Reading a minibinder interface on a DUF6593 domain

A phenylalanine lies among the strands of this binding site, between a glutamate and a tyrosine-bearing loop, with a threonine- and valine-rich loop nearby. The target is a DUF6593 domain-containing protein from Agaricales, and the binder is a 65-residue, three-helix miniprotein. Every structure and outcome here is a computed prediction, with no affinity measurement behind it.

Target sequence: MESNPTYDLFFTGREDPRSCTIIGEDTKPVFFSFETLERGMMFNTRTNVMLYSEKLVATLDWSPGDHMGSFCIGSSRMSMSQLVLPGSVPNARGFFSSVDGRRFEWRKSHGGPASYDLFLLPNNVQVAAYRRYISSTTVGPSHGLLQYKFSNDLLLLESLLSLCLVRWIDTWGL

Starting binder: KSLKEHVYKYFIKQASRKYGLSLNADIDTFEKLFKKYLEEYGNDQDKALKKAAEEYVEKYGLKKQ

The predicted pose of the binder on its target:
Amino acid sequence: MESNPTYDLFFTGREDPRSCTIIGEDTKPVFFSFETLERGMMFNTRTNVMLYSEKLVATLDWSPGDHMGSFCIGSSRMSMSQLVLPGSVPNARGFFSSVDGRRFEWRKSHGGPASYDLFLLPNNVQVAAYRRYISSTTVGPSHGLLQYKFSNDLLLLESLLSLCLVRWIDTWGL
Amino acid sequence: KSLKEHVYKYFIKQASRKYGLSLNADIDTFEKLFKKYLEEYGNDQDKALKKAAEEYVEKYGLKKQ
């Protein structure tokens, strides 16, 4: 059985990829928050990624001036560049999943501005889509929706971190 | 714990940090206040959080002793 159901994650709160709340409800209950405590040009900035408000599951450690730095999942620390590797097509950015070494990349979508599709390489299987999307949620309106078709939680976390960086690059022109 | 409980624990923690709300605030009470202000302020989470925290502290913060 190779098919997975589609799971929905609604992005709520601010449209800031480094300070947002992400909620899955009926398809698969989950709650992530991205919390960025400081944004000083002269100081390092850290984004904490929390699962269910209680568990720190990742950090994004920005260099001074909000330049890319490193990220951490568990005890593993790597350069943020590993989440936004050059893609197979123009403006695509990818990563290798630590789950099984497979290559994924975010590509800009035909579905509108600030929209992205996640592809599994080399077969170009689309496994997720991020779109601007306004809907009601338990905590107010969403501004974005991620639909994904895989069940692995670590892959989801890696995808969310990569998407955060892709959105950040597009918005701020790193 | 339910998804709703986890979500409102997050907002209570934010309100505690920003507006002085007790971390022990009752989740169901805070949810009611938050949703009221979400409706009033057109689903502005930041404004709703502030107003919910302020009303909670006004009504219940003086009973901690």

Each round makes one or more swaps in the parent, the best design so far, and is judged against it. Position numbers always refer to the binder.

Q: R17, on the binder's first helix, grazes target E35 and L37. What does R to K at position 17 do?

A: Predicted binding is essentially unchanged, and the parent stays. Lysine still brushes E35, so a marginal positive charge seems to serve equally in either form.

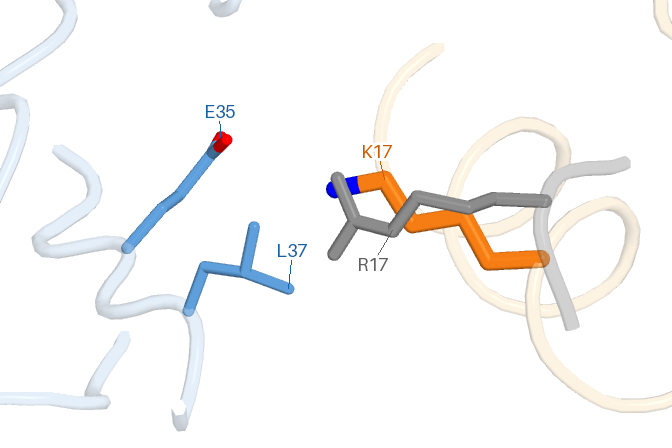
R to K at position 17 near target E35 and L37, with the old side chain gray, the new one orange and target residues blue. The close-ups each come from a single predicted structure, whose polar contacts are dashed; the description keeps to bonds found in a majority of the models.

Q: The binder's K1 forms a salt bridge with target E54. What follows from K to D at position 1?

A: It is expected neither to help nor to hurt, and is not kept. Aspartate finds no lasting partner, suggesting that a salt bridge from the chain's tip is worth little.

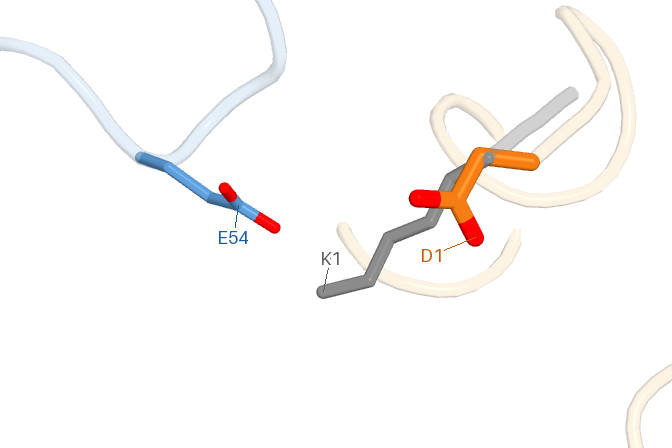
K to D at position 1, with target E54.

Q: Binder L3 rests on target I23, E25, P29 and V30, K13 hydrogen-bonds to the S53 backbone, and R17 grazes E35 and L37. Binder Q45 lies against target G13 and hydrogen-bonds to T12 and the V139 backbone. What about L to T at position 3, K to L at 13, R to H at 17 and Q to L at 45 together?

A: The variant is a far poorer predicted binder and is dropped. It cannot be placed reliably on the target. Lost leucine packing and hydrogen bonds may contribute, but no single swap can be blamed.

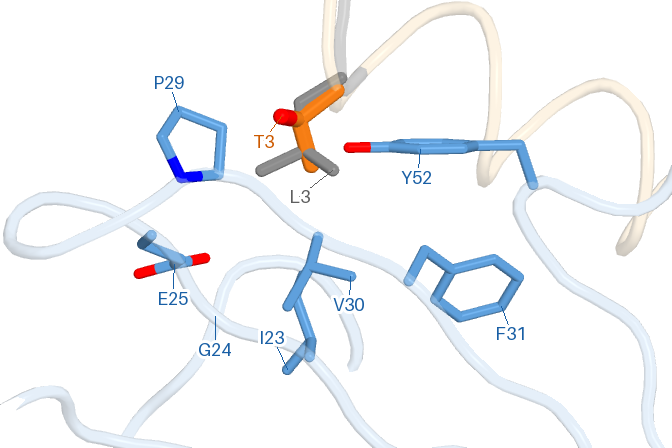
L to T at position 3, laid onto the parent's pose, with target I23, E25, P29 and V30.

Q: Binder K13 hydrogen-bonds to the backbone of target S53. How does K to E at position 13 fare?

A: Predicted binding holds level, so the parent remains. Glutamate only skims S53, which implies that the bond is dispensable.

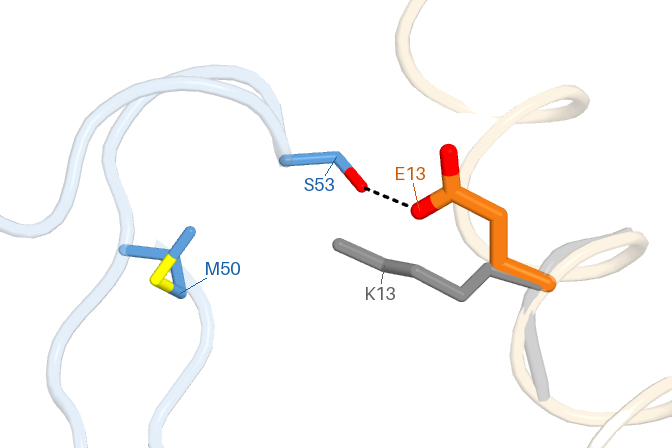
K to E at position 13, with target M50 and S53.

Q: Binder K1 pairs with target E54, L3 covers the I23 to V30 patch, F11 leans on V139, and F34 grazes V139. What comes of K to R at position 1, L to E at 3, F to W at 11 and F to Y at 34?

A: The set is predicted to diminish binding sharply and is discarded. No dependable pose emerges. Charge on a largely nonpolar patch or crowding near V139 could be responsible.

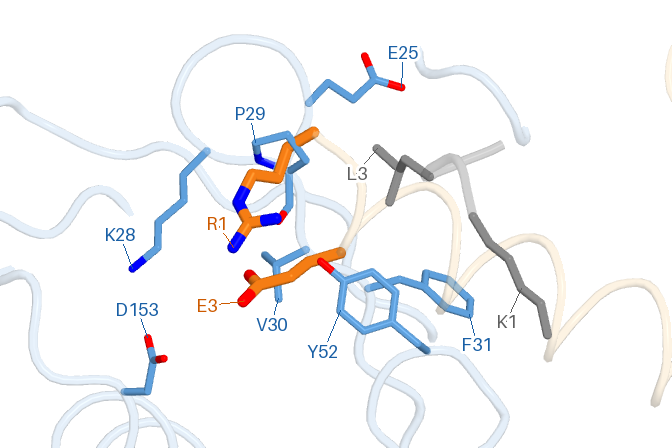
L to E at position 3 and K to R at 1, laid onto the parent's pose, with target residues including E25, P29 and V30.

Q: Binder H6 lies against target Y52 and hydrogen-bonds with the Y52 backbone and S53. What does H to Y at position 6 bring?

A: It is an equally good predicted binder, and the parent stands. Tyrosine rests on Y52 and E54, while binder L3 leaves target I23. Packing may offset the lost hydrogen bonds.

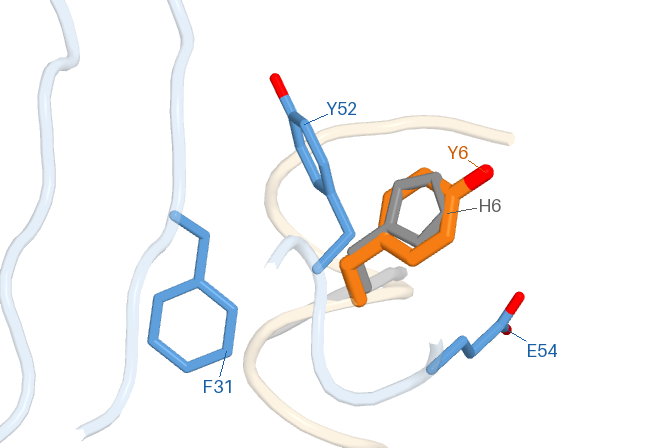
H to Y at position 6, with target F31, Y52 and E54.

Q: Binder K1 still has its salt bridge to target E54. What does K to R at position 1 do alone?

A: Little changes in predicted binding, and the swap is left behind. Arginine hardly reaches E54, and binder Y10 gains a hydrogen bond to target E35. The bridge again looks optional.

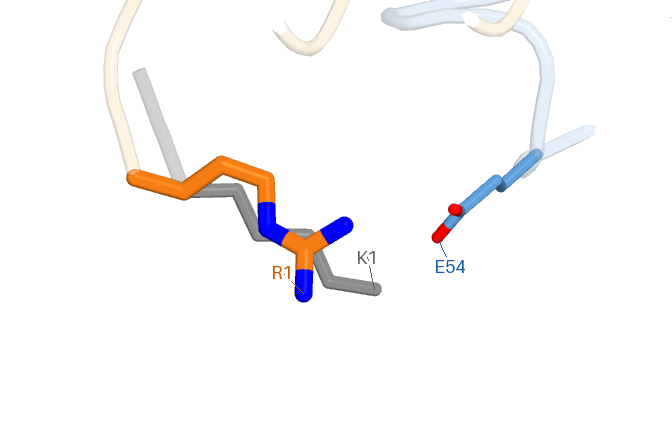
K to R at position 1, with target E54.

Q: Binder Y8 hydrogen-bonds to the target's T138 backbone, F11 and F34 meet V139, and D46 grazes R14. What about Y to F at position 8, F to Y at 11, F to K at 34 and D to R at 46?

A: This is expected to hurt badly, so the parent stays. The modelled pose is uncertain. A missing hydroxyl, polar groups beside V139 and arginine facing arginine are all plausible causes.

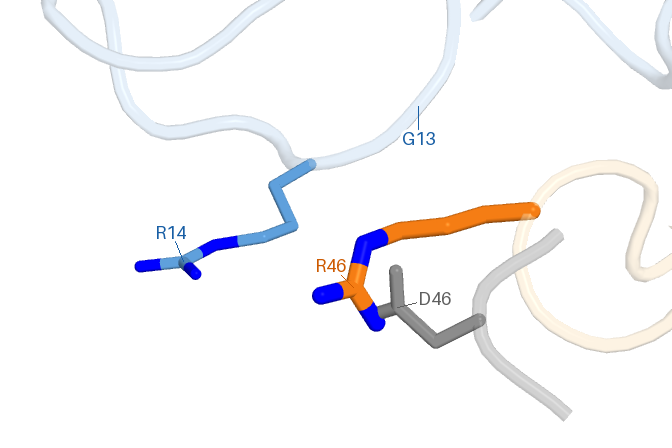
D to R at position 46, laid onto the parent's pose, with target G13 and R14.

Q: N43, in the loop between the binder's second and third helices, touches target P141. What does N to G at position 43 do?

A: It is predicted to boost binding and becomes the parent. Glycine scarcely meets P141, so contacts do not explain the gain. Its backbone freedom may suit the turn.

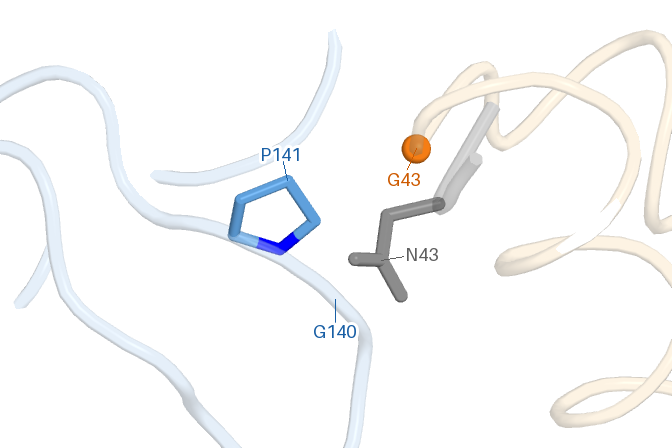
N to G at position 43, with target G140 and P141.

Q: Binder V7 sits on target F31, Y10 spans the strands around F31, L38 meets the V139 loop, and E31 has no steady partner. What follows from V to I at position 7, Y to F at 10, E to D at 31 and L to Y at 38?

A: A much poorer predicted binder results, and it is set aside. With no trustworthy pose, the cause cannot be assigned.

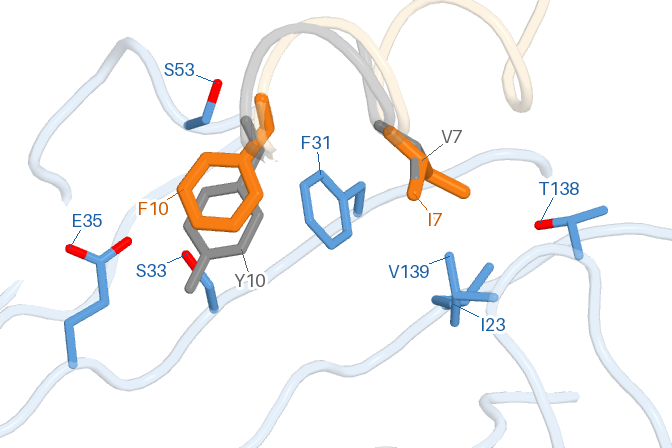
Y to F at position 10 and V to I at 7, with target I23, F31, E35 and V139.

Q: Binder Q14 hydrogen-bonds to target E35. How does Q to K at position 14 fare?

A: It is expected to help, and is carried forward. Lysine only brushes E35, while binder Y10 now hydrogen-bonds to it. That bond brings no gain in the K to R variant, so attraction between opposite charges may be the better explanation.

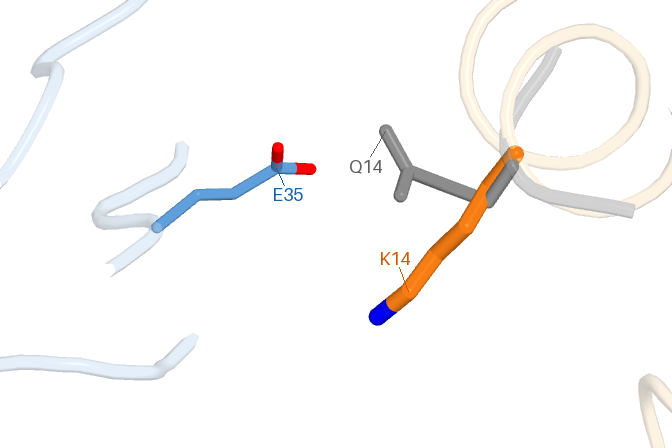
Q to K at position 14, with target E35.

Q: Binder V7 rests on target F31. What does V to L at position 7 do?

A: Predicted binding diminishes, and valine stays. Leucine reaches I23, F31 and V139, but binder L3 loses target V30, Y10 loses T21, and R17 loses a salt bridge to E35. Leucine's shape may nudge the helix out of place.

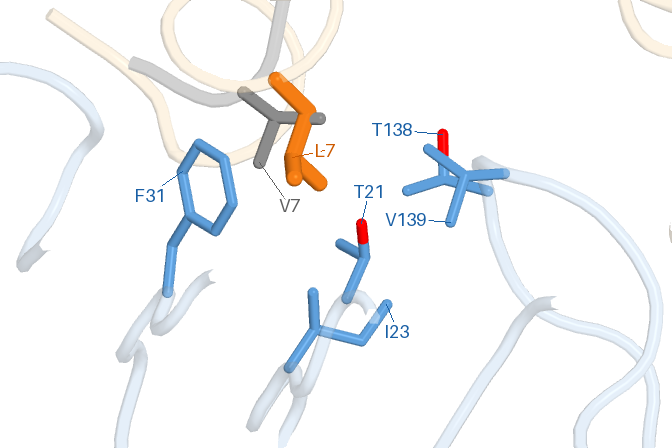
V to L at position 7, with target I23, F31 and V139.

Q: S22, in a binder loop, has no lasting target contact. What about S to P at position 22?

A: The swap is expected to hurt and is dropped. Proline makes no steady contact either, so the interface offers no explanation. Its rigid backbone may strain the loop.

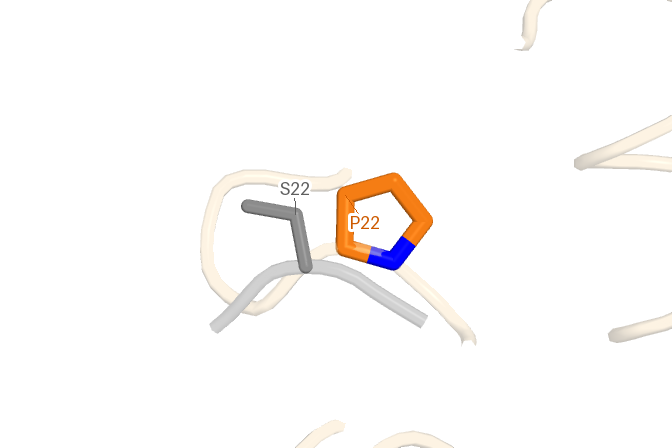
S to P at position 22, with no target residue close enough to draw.

Q: L38, on the binder's second helix, lies against target V139 and G140. What does L to Y at position 38 do alone?

A: It gives a poorer predicted binder, and the parent remains. Tyrosine covers G13 and V139 through P141 and hydrogen-bonds to the G13 and P141 backbones, while binder L3 leaves target P29 and V30. The ring may fit awkwardly among the parent's neighbouring side chains.

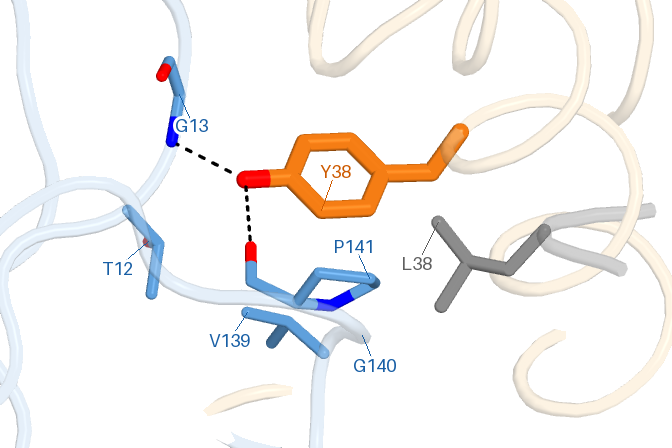
L to Y at position 38, with target G13, V139, G140 and P141.

Q: Binder Y8 hydrogen-bonds to the backbone of target T138. What comes of Y to R at position 8?

A: It is predicted to diminish binding, so tyrosine stays. Arginine holds no steady contact, probably because its flexible chain cannot replace a hydroxyl positioned by a rigid ring.

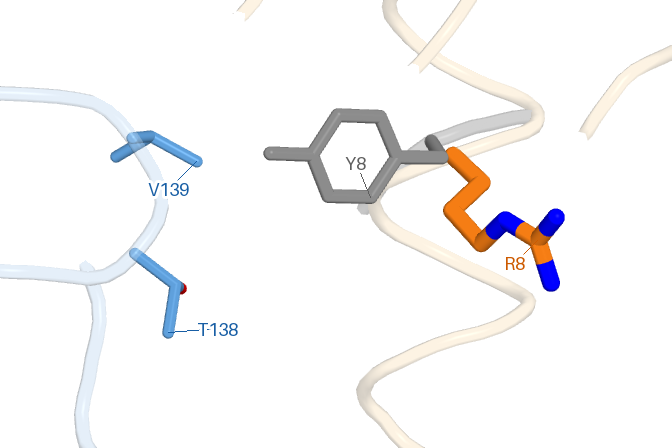
Y to R at position 8, with target T138 and V139.

Q: In this parent, binder K9 just skims target S53 and E54. What does K to Q at position 9 do?

A: The predicted effect is neutral, and the swap is not adopted. Glutamine still grazes S53, so the charge seems unimportant.

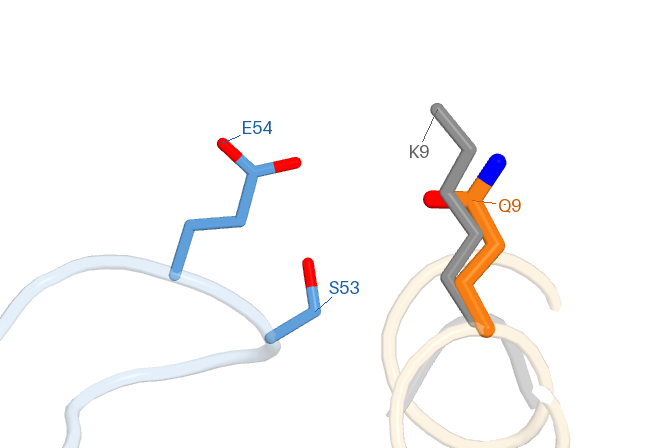
K to Q at position 9, with target S53 and E54.

Q: Q45, on the binder's third helix, touches target G13 and hydrogen-bonds to T12, T21 and the V139 backbone. What about Q to F at position 45?

A: It is expected to hurt severely and is discarded. Phenylalanine lies on G13 and R14 without those bonds. Binder V7 and Y8 gain contact with target V139, while L3 and Y10 lose some packing. The bulky ring probably forces the binder to shift.

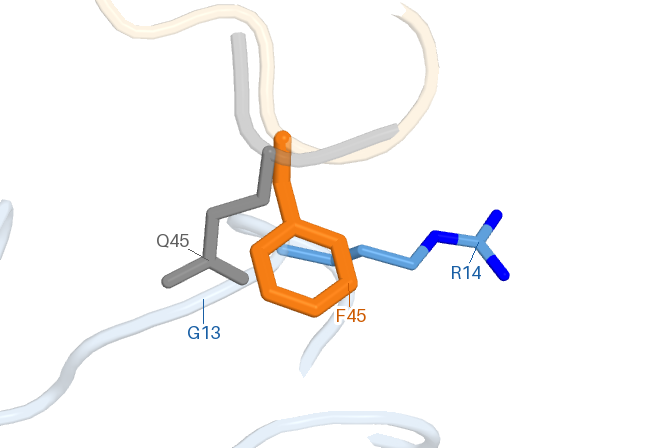
Q to F at position 45, with the old binder laid onto the new pose and target G13 and R14.

Q: Binder H6 touches target Y52, V7 touches F31, L38 meets V139 and G140, and Q45 bonds to T12, T21 and V139. What follows from H to I at position 6, V to I at 7, L to Y at 38 and Q to I at 45?

A: The combination is a better predicted binder and becomes the parent. Binder I6 covers target F31 and Y52, I7 reaches I23, F31 and T138, and I45 rests on G13. Binder Y38 repeats its earlier packing and backbone bonds, and K4, Y8 and K35 gain packing on the target's T138 and V139. Tyrosine alone is unfavorable, so its companions may accommodate it, though no swap can take individual credit.

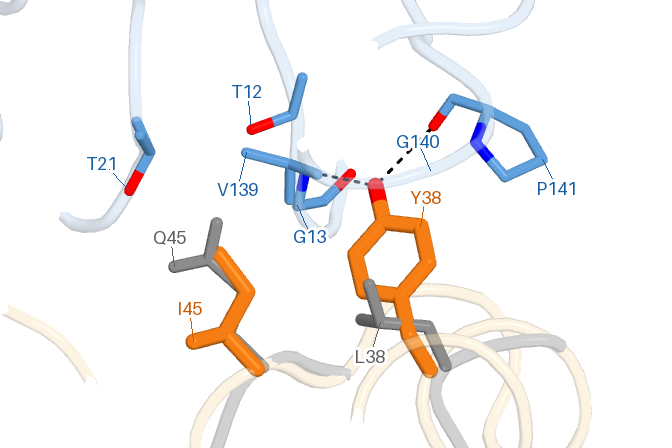
L to Y at position 38 and Q to I at 45, with the old binder laid onto the new pose and target T12, G13, V139 and P141.

Q: Binder Y10 lies against target F31, E35 and S53 and hydrogen-bonds to E35. What does Y to F at position 10 do?

A: Binding is predicted to diminish, and tyrosine stays. Phenylalanine keeps F31 and S53 but loses E35, which forms a salt bridge with binder K14 instead. That bridge apparently cannot replace the hydroxyl.

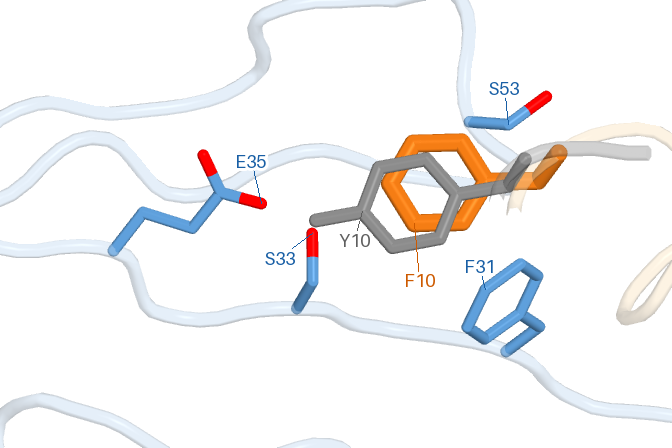
Y to F at position 10, with target F31, S33, E35 and S53.

The best design overall carries G43, K14, I6, I7, Y38 and I45. It is a far better predicted binder than the start, with a confidently modelled interface.

Final binder: KSLKEIIYKYFIKKASRKYGLSLNADIDTFEKLFKKYYEEYGGDIDKALKKAAEEYVEKYGLKKQ

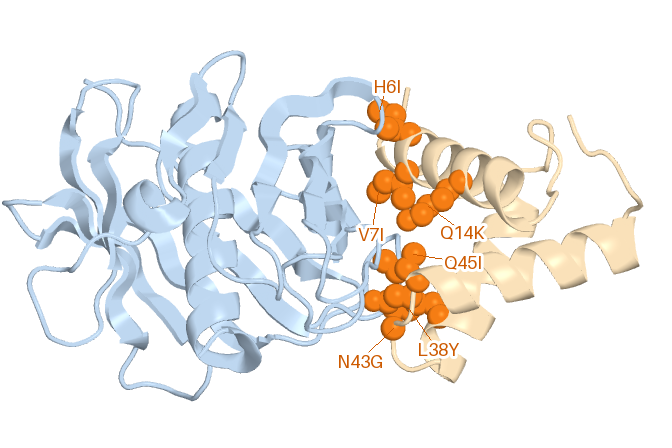
The final complex, with the target pale blue, the binder pale orange and side chains that differ from the start as orange spheres.

The predictions favor nonpolar cover around target F31, supplied by isoleucines at binder positions 6 and 7 and the ring of Y10. Target E35 is best served by the Y10 hydroxyl with lysine nearby at 14. The target's T138 to P141 loop suits tyrosine at 8 for a backbone hydrogen bond, with phenylalanines at 11 and 34 against V139. Near target G13 and P141, the predictions favor glycine at 43, and support tyrosine at 38 and isoleucine at 45 as part of the set with I6 and I7.

Positions 1, 9, 13 and 17 tolerate the single swaps tried. The predictions argue against leucine at 7, arginine at 8, phenylalanine at 10 or 45, proline at 22, and tyrosine at 38 on its own.